# Fitting an antibody to the helix and loops of a toxin-like domain

The surface our antibody covers is a short helix and the loops beside it, with a lysine and serines at one end, nonpolar side chains along the middle, and a proline just past the other end. It belongs to a snake toxin/toxin-like domain-containing protein from Percomorphaceae, and our sequence may be just one domain of that protein.

Here is the target: MLIAMMTVMVLRNTSYHLAMALKCNRCVPYSAGGRCTNTVETCSRNNDVCASVVSTFPRYSYFKRCMKSSDAFILQATPHFQVFTCTTDRCN

And here is the starting binder, an antibody Fv: VH: EVQLVQSGAEVKKPGSSVKVSCKASGGSFRNIILSWVRQAPGQGLEWMGGIIPIDDKINYAQKFQGRVTITADESTSTAYMELSSLRSEDTAVYYCARLSGVGTGYYIWGQGTLVTVSS VL: NFMLTQPHSVSESPGKTVTISCTRSSGSIELGYVYWYQQRPGSAPTTVIYRYDKRPSGVPDRFSGSIDSSSNSASLTISGLKTEDEADYYCQSSVNGGINLVFGGGTKLTVL

In silico complex, binder last:
């Protein structure tokens, strides 16, 4: 009985890790180059990375948030963007 | 070291479909943009669509929407382009081209696949 | 939605310099990287310039790329022209961060 319960708890903890939504730092200014306050957001199912994005044109601006991997890659392939992504909670 | 090898030339009848393959050797197949581009005889390059395999993001050129299907199989590092309802004006060389993953690379082109549509 | 306009043809003598223009019809040229492809008859295109001004390994340094924001254009410059440079040249840019490609109409370079 006790061993079976511990086994279930270990399996649930492993599944829980795999099933838990990613949490990312969020800092999205209202306007380009503006300030923002960091908060924590829980990513929707389609947003599977934490991102930090810097743009240097037309002016210096940046944001942090949950993103879809393909969207982050698209920005990284765009002029004047520098994009950092990671896949652990609040890694950005 | 990265190469794209495409399937061989095909001769097709109007109204049929063709499926061209593009196999990548070397490099990651996830963090790329893989594009399909065709060139009719004596004409320029025409974008048909592209895929980002990491999460199956696919865009088609409006001209081909409804007739073209682009897929990728990560386990074999192979992308596919299928064009249906073929017409004689679909006679062209079909290219795959790949932009490498981190947005710092350049396009590498497959050798091309001639598709001839004739009655 | 934009177009890239190239001259239909250019010609120049061996040893000279040629510049091929690529003008974007709407939106800034700075919003999507410009790539340049060389295509010889019967061959697949190959990249000679990527991300505005960079050369792949193996491309001679006589090939260079640039942009000019005031004319909203990119340019491919080939100095020290050789007969093997005779080819079609295409510029390409993108929308939606690179997944939707836009090609120029192509320029036939003749080396006389």
């Amino acid at each position: 009985m006790l061993i079976a319960m511990m086994t279930v708890m270990v399996l649930r903890n492993t599944s829980y890790h795999l099933a838990m939504a990613l949490k990312c730092n969020r800092c999205v200014p209202y306007s380009a180059g503006g300030r923002c306050t960091n908060t924590v957001e829980t990513c929707s199912r389609n947003n599977d990375v934490c991102a930090s994005v810097v743009s240097t044109f037309p002016r210096y601006s940046y944001f942090k948030r949950c993103m879809k991997s393909s969207d982050a890659f698209i920005l990284q392939a765009t002029p004047h963007f520098q994009v950092f992504t990671c896949t652990t909670d609040r890694c950005n | 070291e990265v190469q794209l090898v495409q399937s061989g030339a095909e001769v097709k009848k109007p109204g049929s479909s063709v499926k061209v393959s593009c196999k990548a050797s070397g490099g990651s197949f996830r963090n790329i943009i893989l594009s399909w581009v065709r060139q009719a005889p004596g004409q320029g390059l025409e974008w048909m669509g592209g895929i980002i395999p990491i999460d199956d993001k696919i865009n088609y050129a409006q001209k081909f929407q409804g007739r073209v299907t682009i897929t990728a199989d990560e386990s074999t590092s192979t992308a596919y382009m299928e064009l249906s309802s073929l017409r004689s004006e679909d006679t062209a060389v079909y290219y795959c081209a790949r932009l490498s993953g981190v947005g710092t690379g350049y396009y590498i082109w497959g050798q091309g696949t001639l598709v001839t549509v004739s009655s | 939605n934009f177009m890239l306009t190239q001259p239909h043809s250019v010609s120049e003598s061996p040893g000279k310099t040629v510049t091929i223009s690529c003008t974007r019809s709407s939106g800034s040229i700075e919003l999507g990287y410009v790539y340049w492809y060389q295509q010889r008859p019967g061959s697949a295109p190959t990249t000679v310039i990527y991300r505005y001004d960079k050369r792949p390994s193996g491309v001679p340094d006589r090939f260079s790329g640039s942009i000019d924001s005031s004319s909203n254009s990119a340019s491919l410059t080939i100095s020290g022209l050789k007969t093997e440079d005779e080819a079609d040249y295409y510029c390409q840019s993108s929308v939606n961060g690179g997944i939707n490609l836009v090609f120029g109409g192509g320029t036939k370079l003749t080396v006389l």

Every structure and binding outcome here is a computational estimate, and none has been measured.

We mark heavy-chain residues H: and light-chain residues L:, and leave target residues without a prefix. Numbering is sequential along each chain, not by an antibody scheme. A script picks the changes, and each trial is made on, and compared with, the best design so far, which we call the reference.

At the start, heavy-chain loops CDR-H1 and CDR-H2 cover the helix, with H:I33 against F73 and H:I52 across S70, F73 and I74. The light chain covers its far end, around P79.

## Trial 1: H:D55→T

We begin in CDR-H2, where H:D55 rests against K68 and S70 and hydrogen-bonds to the backbone and side chain of S70. With threonine, the modelled interaction gets much weaker, and no reliable pose emerges. Aspartate probably suits this spot because its carboxylate accepts hydrogen bonds at the start of a helix, beside a positive lysine. A neutral hydroxyl is a poor substitute.

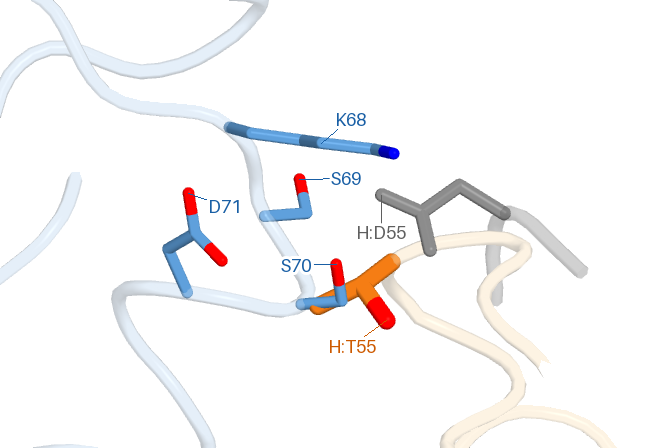
H:D55→T is laid onto the reference pose near K68, S69, S70 and D71, with the old side chain gray, the new one orange and target residues blue. In every panel, a dashed line is a polar contact in that particular model; the text goes by what most predictions agree on, which may be fewer bonds.

## Trial 2: H:G101→L and L:E30→F

H:G101, in CDR-H3, only grazes F73. L:E30, in CDR-L1, lies against F57 and hydrogen-bonds to H80. The predicted effect is neutral, so we keep the reference. The antibody does sit differently: H:L101 meets V54 and F84 and makes a backbone hydrogen bond to Q82, while L:F30 meets F73 and makes a backbone hydrogen bond to Q76. We seem to have traded one arrangement for a comparable one.

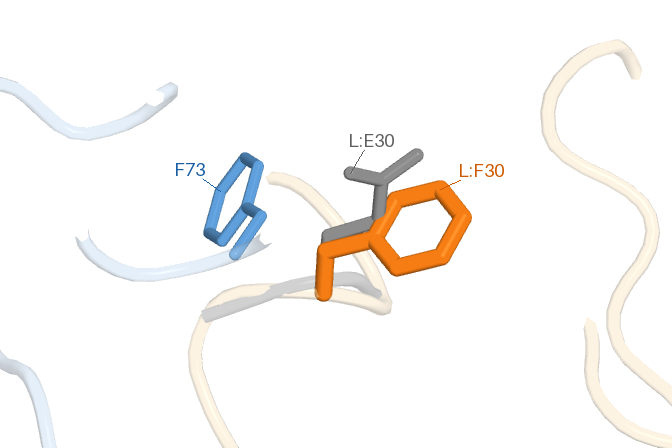
L:E30→F is shown near target F73, with the old binder laid onto the new pose.

## Trial 3: L:Y33→F and L:G97→Y

L:Y33, in CDR-L1, lies across A77, T78 and P79, while L:G97, in CDR-L3, brushes I74, A77 and T78. This variant is a far poorer predicted binder, with no dependable pose. The missing hydroxyl could matter, or a large ring may not fit where glycine sits. We cannot separate the two.

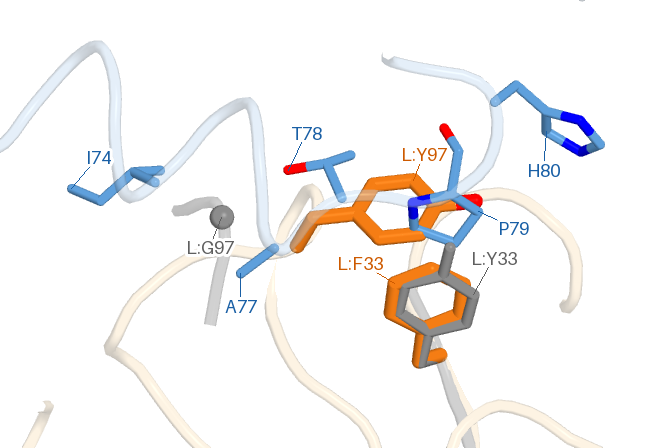
L:Y33→F and L:G97→Y are laid onto the reference pose beside target I74, A77, T78, P79 and H80.

## Trial 4: L:Y33→R

Now that tyrosine alone changes, from a ring over A77, T78 and P79 to arginine. The predicted effect is strongly negative, and the antibody cannot be placed with confidence. Aromatic rings pack well against proline, and a flexible, charged chain probably cannot supply the same broad face.

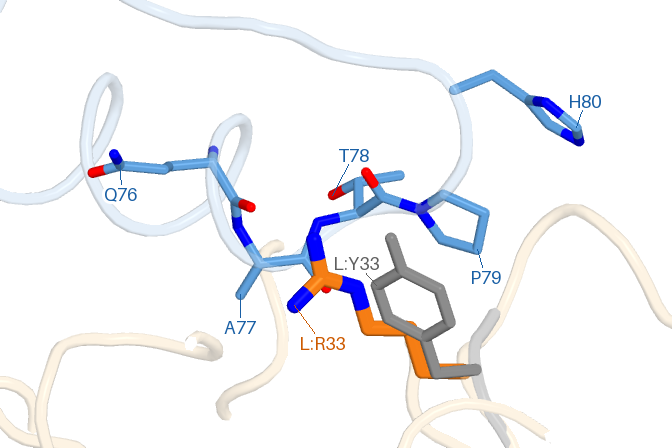
L:Y33→R is laid onto the reference pose beside target Q76 through H80.

## Trial 5: H:D55→S and H:V102→I

Serine replaces the aspartate that meets K68 and S70, and H:V102, a CDR-H3 residue skimming F73 and Q76, grows by a carbon. The modelled interaction becomes much weaker, leaving no trustworthy pose. Losing the carboxylate could explain this, as with threonine, though the isoleucine may contribute.

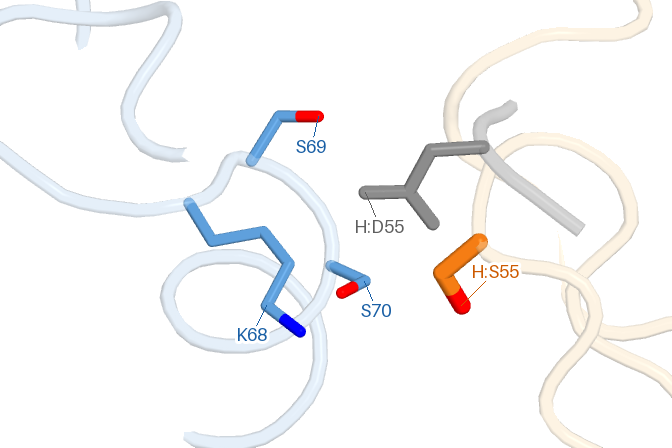
H:D55→S is shown with target K68, S69 and S70.

## Trial 6: L:Y33→D

We return to the tyrosine on A77, T78 and P79 and make it aspartate. We get a much poorer predicted binder, with no reliable placement. Since both charges fare badly here, the likely problem is giving up a large, uncharged ring against a mostly nonpolar patch.

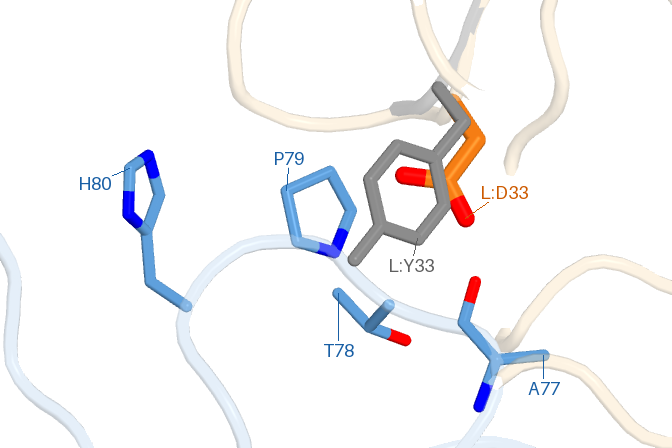
L:Y33→D is laid onto the reference pose beside target A77 through H80.

## Trial 7: L:L31→V and L:G97→N

Both original residues make only glancing contact, L:L31 in CDR-L1 with T78 and P79, and L:G97 with I74, A77 and T78. The predicted effect is large and negative, and the pose is uncertain. Such faint contacts do not explain it. Crowding at the glycine's position or an altered loop shape might.

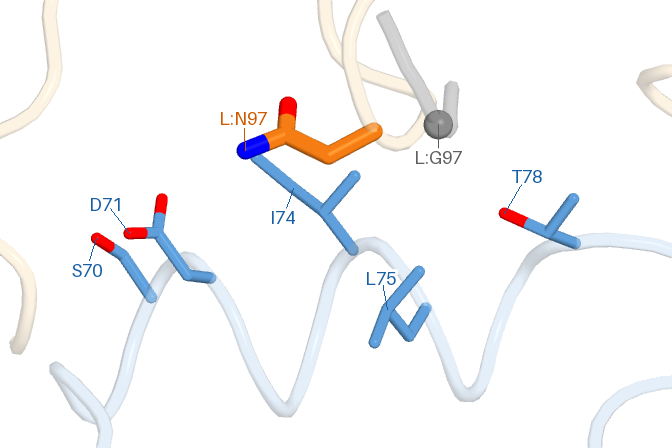
L:G97→N is laid onto the reference pose near target S70, D71, I74, L75 and T78.

## Trial 8: H:D55→Q and L:E30→S

Here two acidic residues become neutral: H:D55, hydrogen-bonded to S70, and L:E30, hydrogen-bonded to H80. The modelled interaction gets far weaker, and we have no credible pose to inspect. Glutamine is longer than aspartate and uncharged, so the result fits a need for a short acid, but the light-chain change may share the blame.

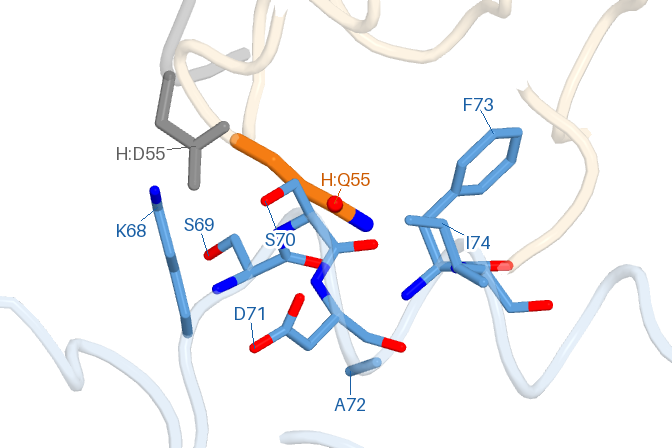
H:D55→Q is laid onto the reference pose beside target K68 through I74.

## Trial 9: H:I32→S

H:I32, in CDR-H1, hardly reaches F73. With serine we have a far better predicted binder, and it becomes the reference. The serine also only grazes F73, and the differences lie elsewhere. H:I54 now rests against N47 and makes a backbone hydrogen bond to it, while H:K57 leaves I74. Perhaps the smaller side chain lets neighbouring CDR-H2 settle toward N47.

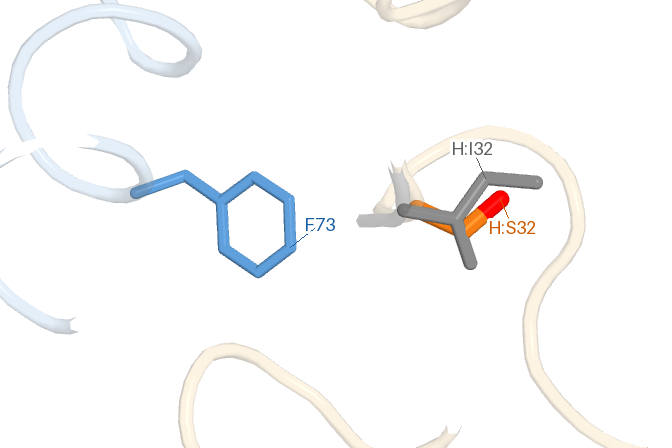
H:I32→S is shown near target F73, with the old binder laid onto the new pose.

## Trial 10: L:G98→P

L:G98, in CDR-L3, has no consistent contact with the target. The predicted effect of proline is negative. It does press against I74 and A77, but the pose shifts, H:I54 loses its hold on N47, and L:E30 loses its hydrogen bond to H80. A stiffer loop seems to gain local contact at the expense of the wider fit.

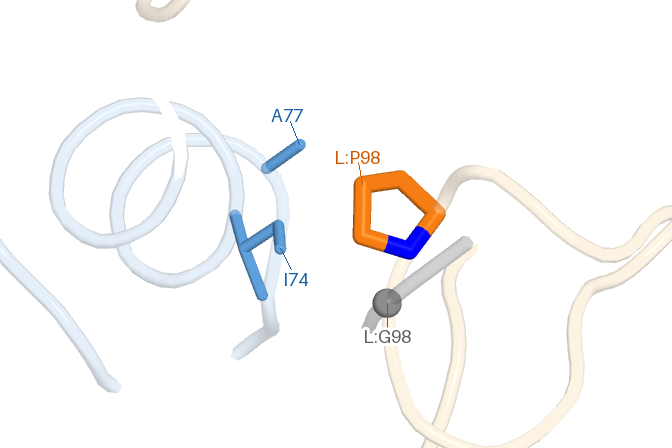
L:G98→P is shown with target I74 and A77.

## Trial 11: H:T104→G

H:T104, in CDR-H3, also makes no lasting contact. Removing its side chain leaves the modelled interaction about the same, and the reference stands. The glycine stays clear of the target, which probably explains the tolerance. L:S28 and L:E30 pick up packing against F57, without evident benefit.

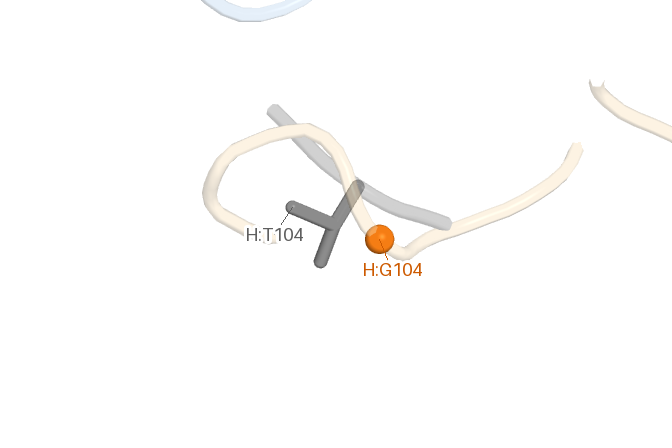
H:T104→G is shown with no target residue near enough to draw.

## Trial 12: L:Y33→H and L:Y52→V

These tyrosines both touch P79, L:Y52 from CDR-L2 and L:Y33 while also covering A77 and T78. Replacing them gives a far poorer predicted binder, with no convincing pose. Smaller side chains probably leave the proline poorly covered, though we cannot say how much each change costs.

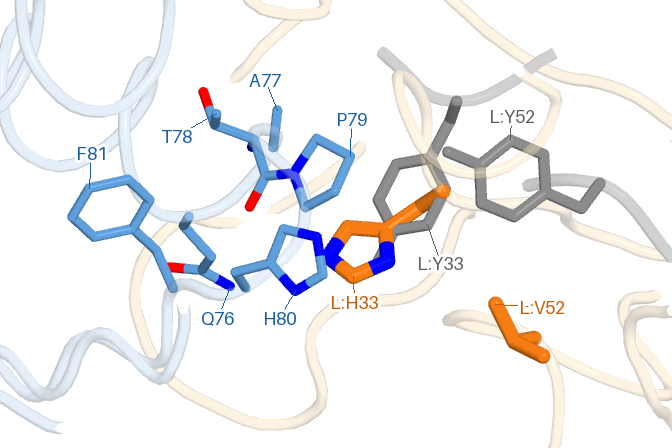
L:Y33→H and L:Y52→V are shown with target Q76 through F81.

## Trial 13: H:S32→I and L:N96→G

H:S32, which brushes F73, reverts to isoleucine, and L:N96, which brushes I74 from CDR-L3, becomes glycine. The modelled interaction gets weaker. L:G96 makes a backbone hydrogen bond to T78, H:N31 meets F73 and H:K57 regains I74, but H:I54 lets go of N47. That looks like trial 9 running backward, so we suspect the isoleucine, which itself still only grazes F73.

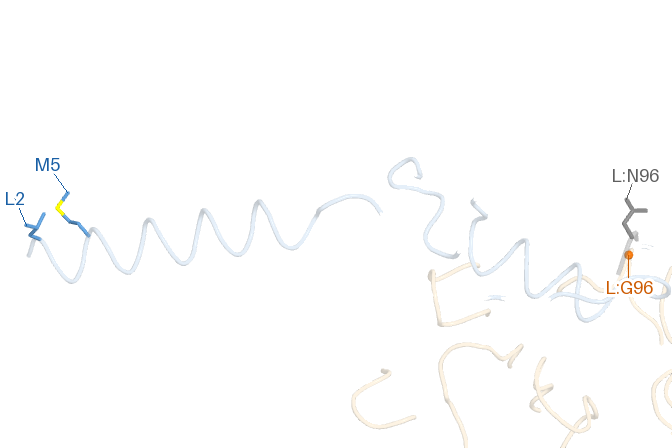
L:N96→G is shown with target residues L2 and M5.

## Trial 14: H:V102→I and L:Y33→L

H:V102 skims F73 and Q76, and L:Y33 covers A77, T78 and P79. Together these changes have a strongly negative predicted effect, and no pose is reliable. This suggests that being nonpolar is not enough to replace the tyrosine, although H:V102→I appears in trial 5 too and could be harmful itself.

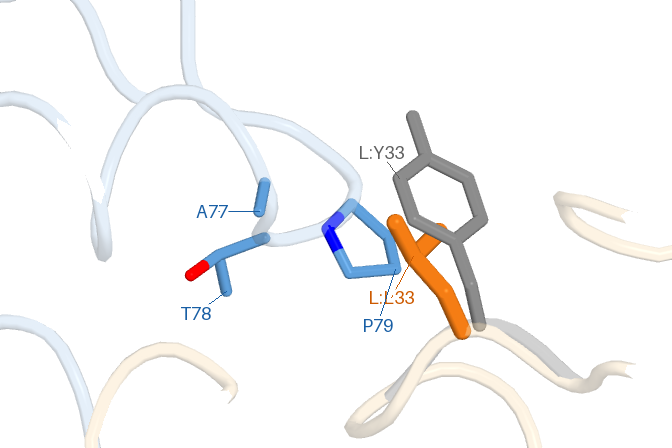
L:Y33→L is laid onto the reference pose beside target A77, T78 and P79.

## Trial 15: H:I33→L and L:N96→G

H:I33, in CDR-H1, sits against F73, and L:N96 lightly touches I74. The modelled interaction gets stronger, and both changes join H:S32 in the new reference. H:L33 stays against F73, L:G96 brushes I74 and T78, and L:E30 loses its hydrogen bond to H80. These contacts do not explain the gain. Leucine may fit the ring better, or glycine may relax CDR-L3, but we can credit only the pair.

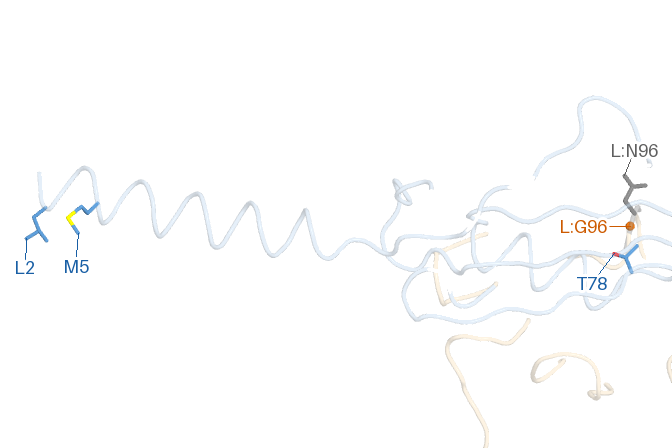
L:N96→G is shown with target residues L2, M5 and T78.

## Trial 16: H:G105→F

H:G105, in CDR-H3, has no regular partner on the target. With phenylalanine the design is neither a better nor a poorer predicted binder, so the glycine stays. The ring only just reaches Q76, and probably buries too little surface to matter.

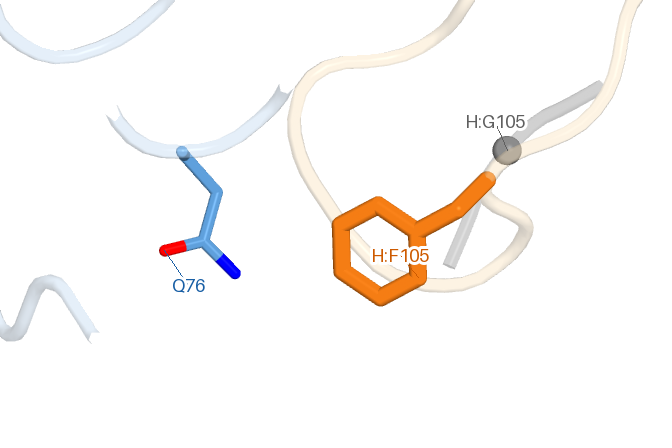
H:G105→F is shown with target Q76.

## Trial 17: L:S28→D

L:S28, in CDR-L1, makes no persistent contact in the reference. The predicted effect of aspartate is neutral, and we do not carry it forward. It stays off the target too, so its charge presumably faces water.

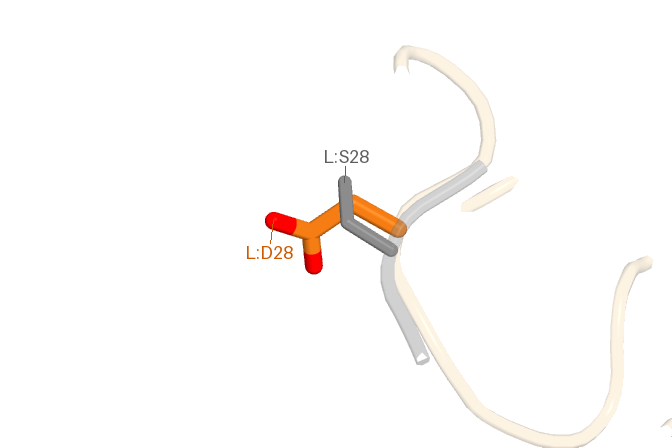
L:S28→D is shown without target residues, as none lies close enough.

## Trial 18: L:G97→S

L:G97 brushes I74, A77 and T78. With serine the modelled interaction is essentially unchanged, and so the reference remains. The serine grazes I74 and T78, and L:I99 comes to rest on I74. A small side chain apparently fits, whereas the larger tyrosine and asparagine, each tried alongside another change, may not.

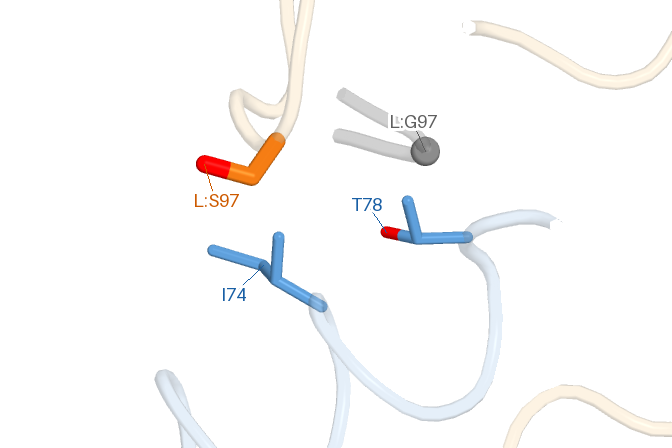
L:G97→S is shown near target I74 and T78, with the old binder laid onto the new pose.

## The design with H:I32→S, H:I33→L and L:N96→G

Our best design comes from trial 15. It is a far better predicted binder than the start, and its interface is modelled with moderate confidence.

Here is its sequence: VH: EVQLVQSGAEVKKPGSSVKVSCKASGGSFRNSLLSWVRQAPGQGLEWMGGIIPIDDKINYAQKFQGRVTITADESTSTAYMELSSLRSEDTAVYYCARLSGVGTGYYIWGQGTLVTVSS VL: NFMLTQPHSVSESPGKTVTISCTRSSGSIELGYVYWYQQRPGSAPTTVIYRYDKRPSGVPDRFSGSIDSSSNSASLTISGLKTEDEADYYCQSSVGGGINLVFGGGTKLTVL

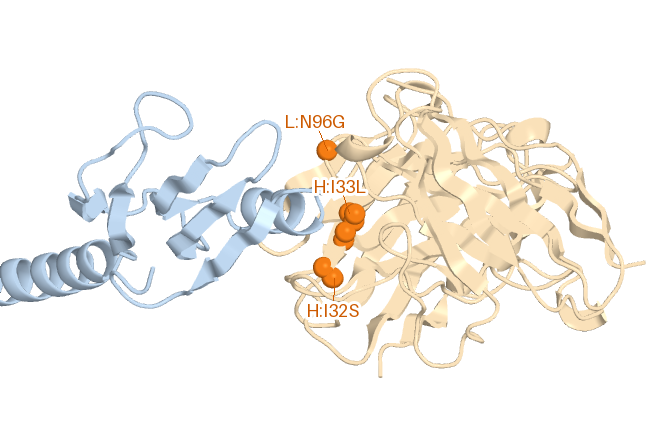
The whole final complex shows the target in pale blue and the binder in pale orange, with side chains that differ from the start as orange spheres.

So what does this target want? At the start of the helix, the predictions favor a short acid, H:D55, beside K68 and hydrogen-bonded to S70. Along the helix they favor aliphatic side chains, with H:L33, H:I52 and H:L99 gathered on F73. At the far end they favor tyrosine at L:Y33, with L:Y52 joining it on P79 and L:R51 hydrogen-bonding to the backbone of Q76.

They also favor the small H:S32 over isoleucine, probably because it helps H:I54 reach N47, where H:R30 hydrogen-bonds as well. L:G96 is favored in company with H:L33, and glycine or serine is the safer choice at L:G97.

Going by these predictions, we should avoid neutralizing H:D55, putting a charge in place of L:Y33, or stiffening CDR-L3 with proline at L:G98. And we should expect little from changes at H:T104, H:G105 or L:S28, which lie largely clear of the target.